Researcher: What is the target, and where is its site?

Modeller: It is Cas2, a bacterial CRISPR-associated endoribonuclease. The site spans several strands and neighbouring loops. All structures and binding effects here are computed, with no experimental measurements.

Researcher: The target sequence is: MILVSYDISNDKVRTKFAKFLSKFGFRLQYSVFEIHNSEAVLSNIENEIQNVYMKAFTEEDSVIIFNLSATCKKTCYGYAKNEETDVFVIT

The starting nanobody is: QVQLQESGGGLVQAGGSLRLSCAASGSIARVRLITWYRQAPGKQREWVATMLRGGLIFYASSVEGRFTLSRDNAKNTVYLQMNSLKPEDTAVYYCNLLYKLRDYWGQGTQVTVSS

Here is the predicted structure of the unmutated complex.
Amino acid sequence: MILVSYDISNDKVRTKFAKFLSKFGFRLQYSVFEIHNSEAVLSNIENEIQNVYMKAFTEEDSVIIFNLSATCKKTCYGYAKNEETDVFVIT
Amino acid sequence: QVQLQESGGGLVQAGGSLRLSCAASGSIARVRLITWYRQAPGKQREWVATMLRGGLIFYASSVEGRFTLSRDNAKNTVYLQMNSLKPEDTAVYYCNLLYKLRDYWGQGTQVTVSS
């Protein structure tokens, strides 16, 4: 099972990305799709992310692709991996 | 930086139950993925269960129906309830959080299931 989880702040970009993913799978929940388990489909999705969608990403945007298998491989795209600013130590 | 501490492991007889805890030093409300892995001696690390931020949960087929993943955001703690334990569940269990595209790991807790 291949899942695509996205966090995209711009409404137009988010809607366009969801429509793109719908060509290869179906929505499981808000901002999460199950994708047909095909190497060709996965390669197509990754290329489109890198070449089209990442150009529109802000620093709050990201896409995670992961395969729920014995090893649970994850691939992350985006800029949400910045300086630690939202996490506080609570005593 | 988020620090994780697992606890709740131990020795239990087959058919028994344990609840593992993973306490985080910071808020887990915005954590993207919560995952448990396990590793038995001489084996590769194995995926057990994953919870997405939206609450959707997936389990490995070997544990589905026996294990339950949950969280308590107020306590910044993740739980793995393990029921109907089998000797093949014997492993070190690791908590993993994906936050802002970084993986945060605990040190692991040993679970031993005697036959």
């Amino acid at each position: 099972m291949i899942l695509v989880s996205y966090d995209i702040s711009n409404d137009k970009v988010r809607t366009k990305f969801a429509k793109f993913l719908s060509k290869f799978g179906f929505r499981l929940q808000y901002s999460v799709f199950e994708i047909h388990n095909s190497e060709a489909v996965l390669s197509n999705i990754e290329n489109e992310i890198q070449n089209v969608y990442m150009k529109a990403f802000t620093e709050e945007d990201s896409v995670i692709i992961f395969n729920l298998s014995a090893t649970c491989k994850k691939t992350c795209y985006g800029y949400a991996k910045n300086e630690e600013t939202d996490v506080f130590v609570i005593t | 930086q988020v620090q994780l501490q697992e606890s709740g492991g131990g020795l239990v007889q087959a058919g028994g139950s344990l609840r593992l805890s993973c306490a985080a030093s910071g808020s887990i409300a915005r954590v993207r993925l919560i995952t448990w892995y396990r590793q038995a001696p001489g084996k590769q690390r194995e995926w057990v269960a994953t919870m997405l931020r939206g609450g959707l949960i997936f389990y490995a087929s070997s544990v589905e129906g026996r294990f339950t993943l949950s969280r308590d955001n107020a306590k910044n703690t993740v739980y793995l309830q393990m029921n109907s334990l089998k000797p093949e569940d014997t492993a070190v269990y690791y908590c993993n959080l994906l936050y802002k595209l970084r993986d945060y790991w605990g040190q692991g807790t040993q679970v031993t299931v005697s036959s």

Numbering runs sequentially along each chain. Each variant is compared with the incumbent, the best design so far. What does L to R at position 56, in CDR2, do?

Modeller: Predicted binding is much weaker. The leucine rests against target L28 and Q29, and the variant has no reliable pose. A charged side chain may suit that partly nonpolar spot poorly.

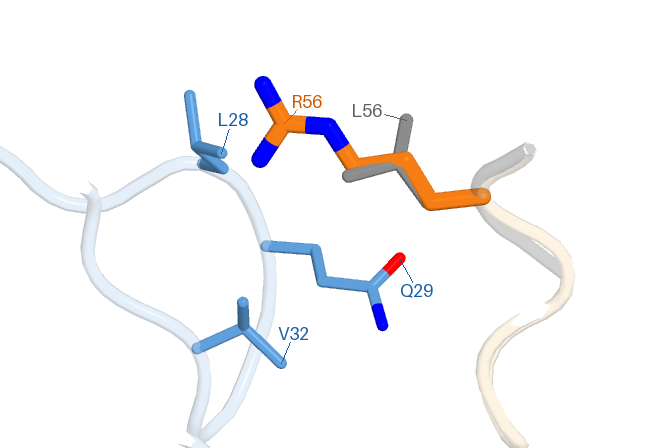
L to R at position 56 near target L28, Q29 and V32, with the old side chain gray, the new orange and target residues blue. Here and below, any dashes link polar atoms that lie close in one sampled model; some don't hold up in repeat predictions, and the text doesn't count them.

Researcher: And F to Y at position 58, also in CDR2?

Modeller: Predicted affinity falls sharply, and the placement becomes uncertain. The phenylalanine lies against target M1, L3 and L68, hydrophobic neighbours that probably accommodate a hydroxyl badly.

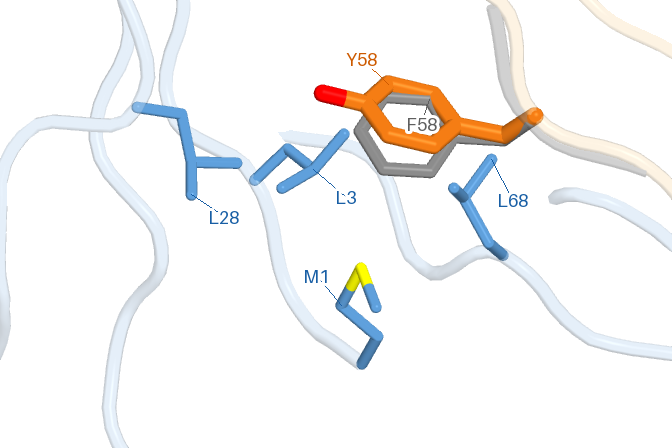
F to Y at position 58 near target M1, L3 and L68.

Researcher: What about V to A at position 31, Y to F at 99, L to I at 101 and R to P at 102?

Modeller: Predicted binding is about the same. Position 31 still has no steady contact. In CDR3, F99 leaves target V87, while I101 keeps I64 and C76 but loses S62. Both I101 and P102 form backbone hydrogen bonds with target N82. The pose shifts and binder R53 loses its salt bridge to target D7, so gains and losses may cancel.

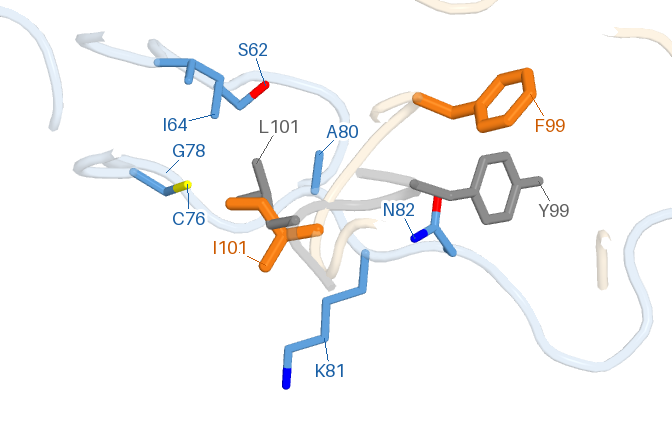
L to I at position 101 and Y to F at 99 near target I64, C76 and N82.

Researcher: How about G to N at position 26, R to D at 32, L to M at 33 and G to I at 55?

Modeller: Predicted affinity hardly moves. In CDR1, D32 lacks the arginine's hydrogen bonds to target S5 and S62, M33 preserves contact with F66 and K74, and N26 has no steady partner. The pose shifts, again breaking binder R53's salt bridge. New contacts from I55 to target Q29 and L101 to target F88 may compensate.

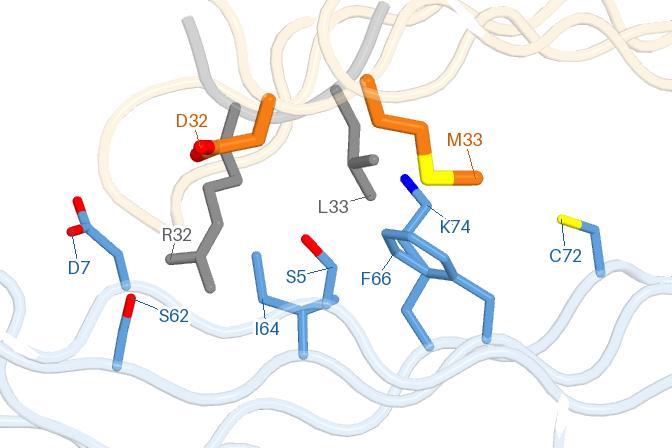
R to D at position 32 and L to M at 33 near target S5, S62 and F66.

Researcher: What happens with T to F at position 50, in CDR2?

Modeller: Predicted binding is stronger, making this the incumbent. Threonine only grazes target C72, whereas phenylalanine reaches F66 and L68. Covering these hydrophobic residues seems to outweigh what the shifted pose loses, including hydrogen bonds to target A70 and K74.

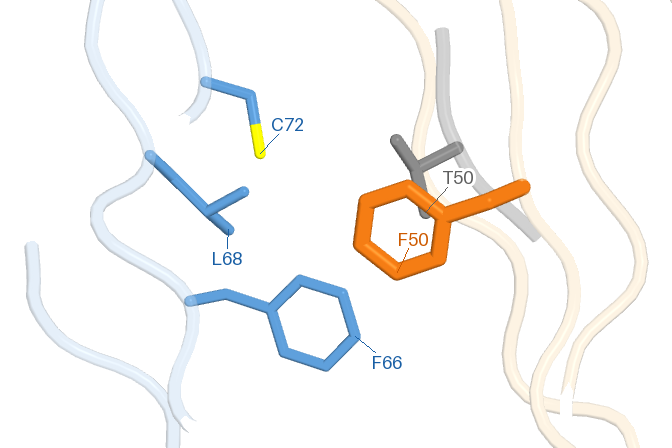
T to F at position 50 near target F66, L68 and C72.

Researcher: With F50 in place, what about G to N at position 54?

Modeller: Predicted affinity rises, and the change is kept. Glycine merely brushes target Q29, but asparagine hydrogen-bonds to the backbone of Y30. That added bond in CDR2 plausibly explains the gain.

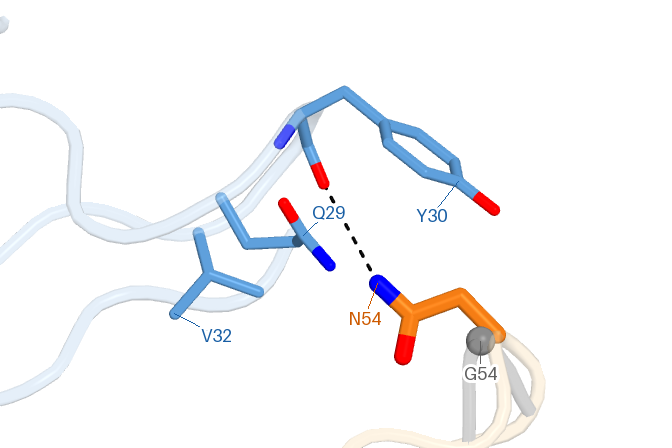
G to N at position 54 near target Q29, Y30 and V32.

Researcher: And L to S at position 52?

Modeller: The variant is far inferior by the score, with no dependable pose. This CDR2 leucine sits against target S5 and F66, and a small polar serine probably leaves that space unfilled.

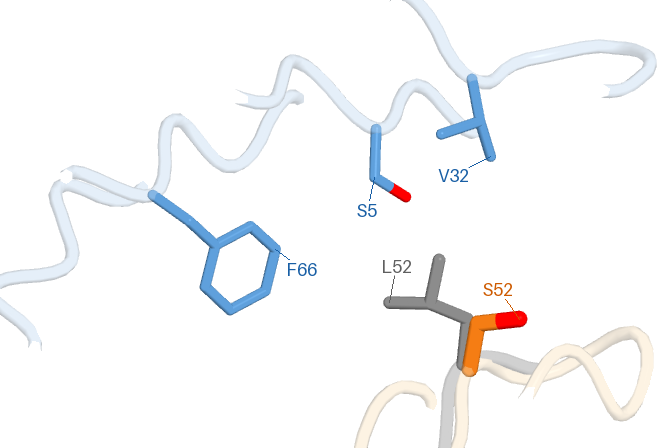
L to S at position 52 near target S5, V32 and F66.

Researcher: What does R to G at position 30 do?

Modeller: Predicted binding is essentially unchanged, so the incumbent stays. Neither residue contacts the target steadily, which suggests this CDR1 side chain contributes little.

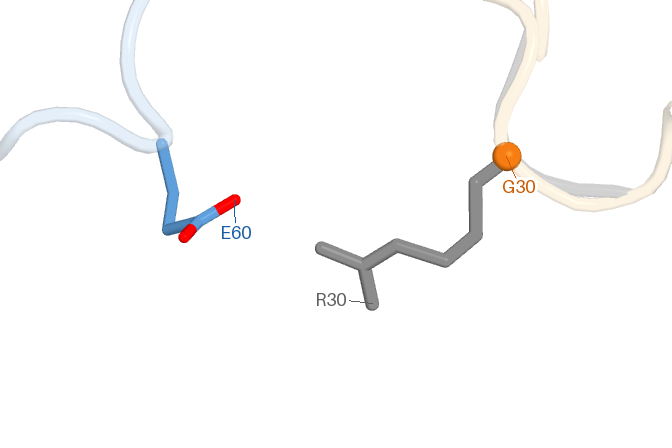
R to G at position 30 near target E60.

Researcher: What about R to Y at position 32, R to D at 53, N to S at 96 and L to F at 98?

Modeller: Predicted affinity falls steeply, and no convincing pose emerges. Binder R32 hydrogen-bonds to target S5 and S62, and R53 pairs with D7, while N96 and L98 make only glancing contacts. Replacing both arginines is a likely cause, though no single change can be blamed.

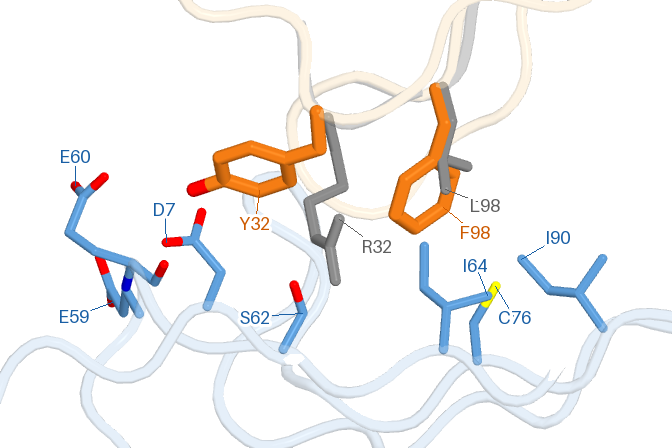
R to Y at position 32 and L to F at 98 near target D7, S62 and I64.

Researcher: And R to S at position 32 alone?

Modeller: Predicted binding is far weaker, with the placement unresolved. Serine is probably too short to reproduce arginine's hydrogen bonds and its contacts with target D7 and I64. Aspartate was tolerated earlier, but with other changes and a different pose, so the need for arginine may depend on context.

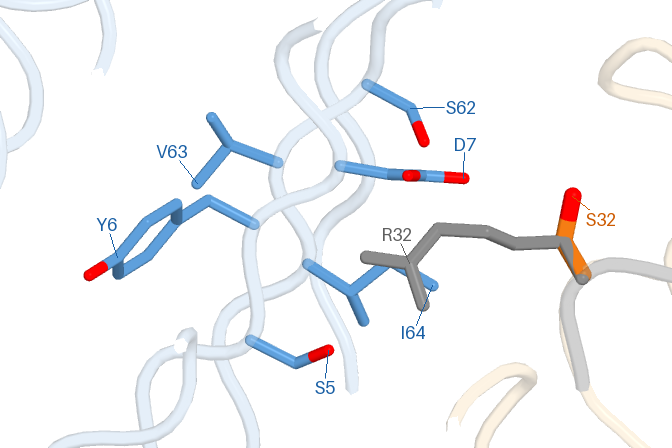
R to S at position 32 near target S5, D7, S62 and I64.

Researcher: How about R to Q at position 30, F to G at 58, L to Y at 101 and R to F at 102?

Modeller: By the score this is greatly inferior, and it has no trustworthy pose. Neither arginine has a steady partner, but F58 touches target L3, and L101 touches G78 and Y79. Emptying one spot or crowding the other could be responsible.

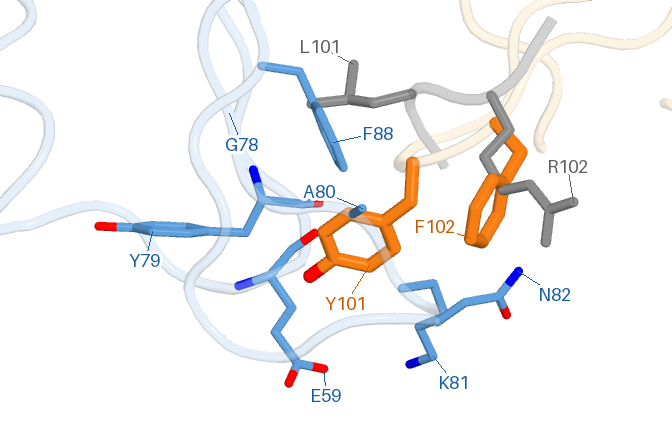
L to Y at position 101 and R to F at 102 near target G78, Y79 and F88.

Researcher: What comes of L to I at position 33?

Modeller: Predicted affinity falls. Leucine contacts target F66 and K74, while isoleucine keeps F66 but trades K74 for I64 as the pose shifts. Branching nearer the backbone may fit less well, even though binder L101 gains contacts.

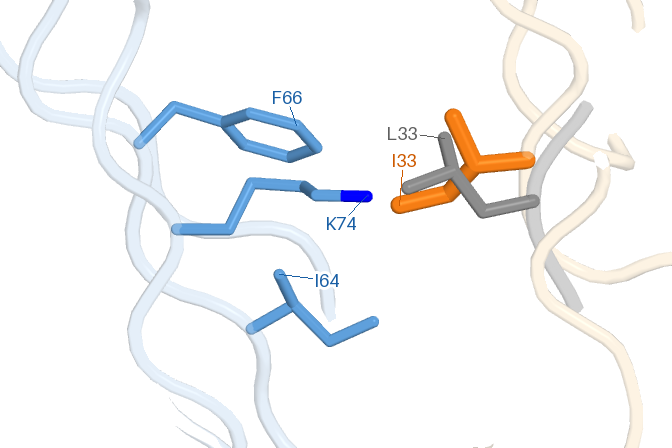
L to I at position 33 near target I64, F66 and K74.

Researcher: And R to E at position 53?

Modeller: Predicted binding is much weaker, without a credible pose. The arginine forms a salt bridge with target D7. Earlier variants lost that bridge at no net cost, so repulsion between glutamate and D7 may be the larger problem.

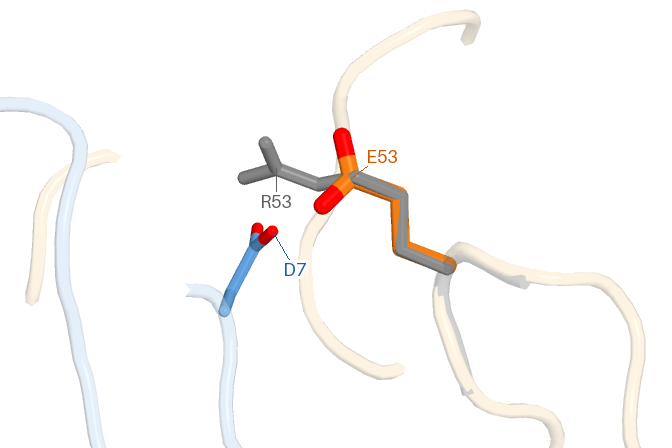
R to E at position 53 near target D7.

Researcher: What about R to L at position 30, L to W at 56, F to W at 58 and N to L at 96?

Modeller: Predicted affinity falls a long way, and the pose is uncertain. Binder L56 contacts target Q29 and V32, and F58 contacts L3, while the other two positions contribute little contact. Two tryptophans may be too bulky, although their effects are not isolated.

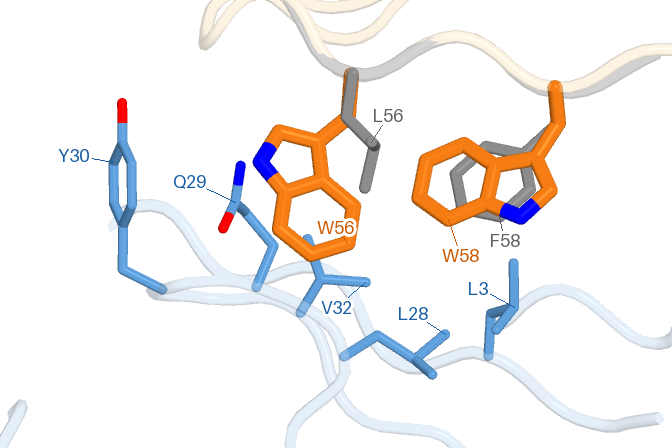
F to W at position 58 and L to W at 56 near target L3, Q29 and V32.

Researcher: How about L to Y at position 56, F to L at 58, R to K at 102 and D to E at 103?

Modeller: This variant is superior by the score and becomes the incumbent. Y56 keeps target Q29 and V32, L58 just skims L3 and L68, and K102 has no steady contact. Position 103 exchanges a salt bridge with target K74 for contact with I90. In the binder's framework, Y37 gains a hydrogen bond to K74, and W47 regains its backbone bond to A70. These may explain the gain, but the four changes share the credit.

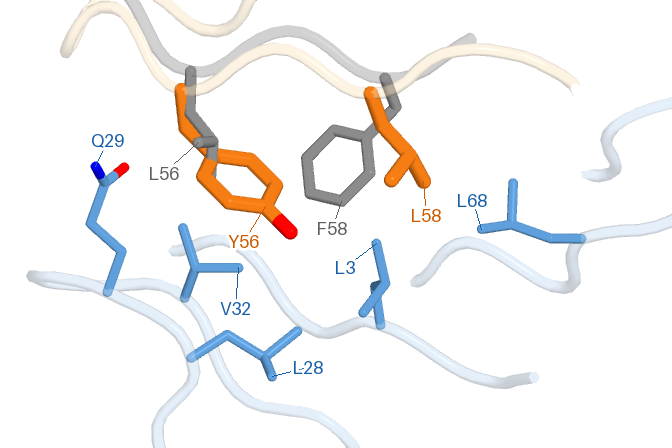
L to Y at position 56 and F to L at 58 near target L3, Q29 and V32.

Researcher: And F to L at position 50, L to M at 98, K to E at 100 and K to L at 102?

Modeller: Predicted binding is far weaker, with no settled placement. In the incumbent, F50 meets target F66, L98 meets I90, and K102 has no steady partner. K100 lies beside the like-charged target K81, so glutamate looks helpful on paper. Losing the ring at 50 may outweigh that, but the cause is unresolved.

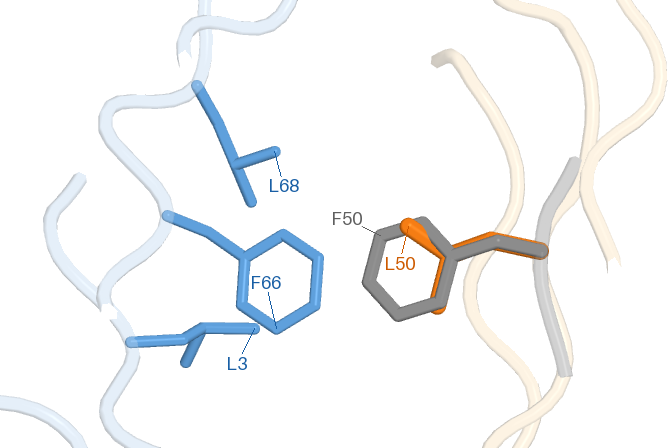
F to L at position 50 near target L3, F66 and L68.

Researcher: What about F to Y at position 50?

Modeller: Predicted affinity falls sharply, and no reliable pose remains. Phenylalanine rests against target F66, and the added hydroxyl probably crowds that hydrophobic patch or lacks a hydrogen-bond partner.

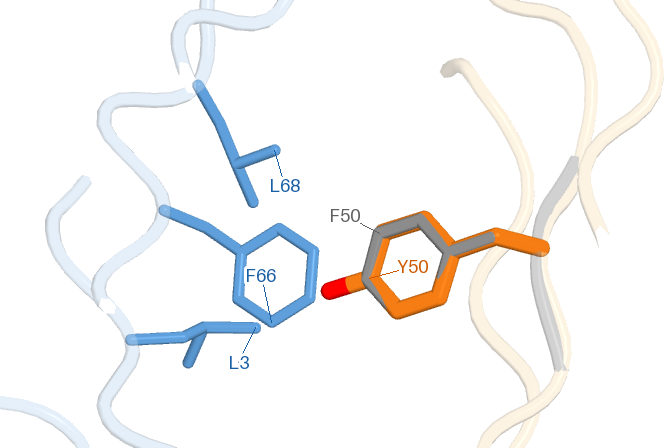
F to Y at position 50 near target L3, F66 and L68.

Researcher: Which design is best overall?

Modeller: The one carrying F50, N54, Y56, L58, K102 and E103. Its predicted binding is much stronger than the start's, with moderate confidence in the interface.

Its sequence is: QVQLQESGGGLVQAGGSLRLSCAASGSIARVRLITWYRQAPGKQREWVAFMLRNGYILYASSVEGRFTLSRDNAKNTVYLQMNSLKPEDTAVYYCNLLYKLKEYWGQGTQVTVSS

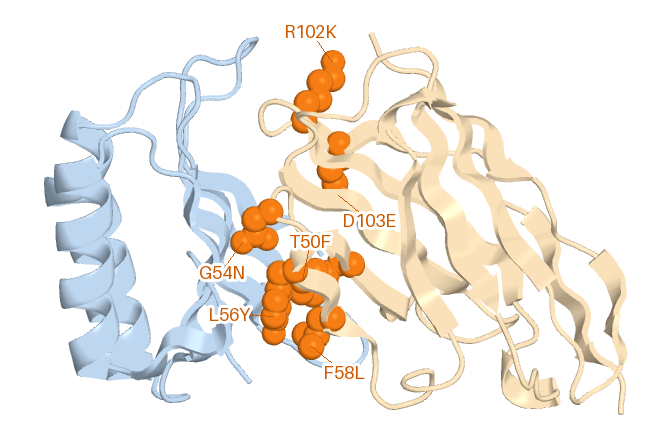
The final complex, with the target pale blue, the binder pale orange and changed side chains as orange spheres.

Researcher: So what does this target want from a binder?

Modeller: The predictions favor hydrophobic cover around target F66, from phenylalanine at binder position 50 and leucines at 33 and 52. They favor arginine at 32 for target S5, S62 and D7, arginine at 53 for D7, and asparagine at 54 for the Y30 backbone. Framework Y37 and W47 and CDR3 L101 extend the modelled interface, while Y56 and L58 are supported only as part of a combination.

They disfavor tyrosine at 50 or 58, serine at 32 or 52, isoleucine at 33, arginine at 56 and a negative charge at 53. Position 30 appears tolerant, although R30 forms a salt bridge with target E60 in the final model.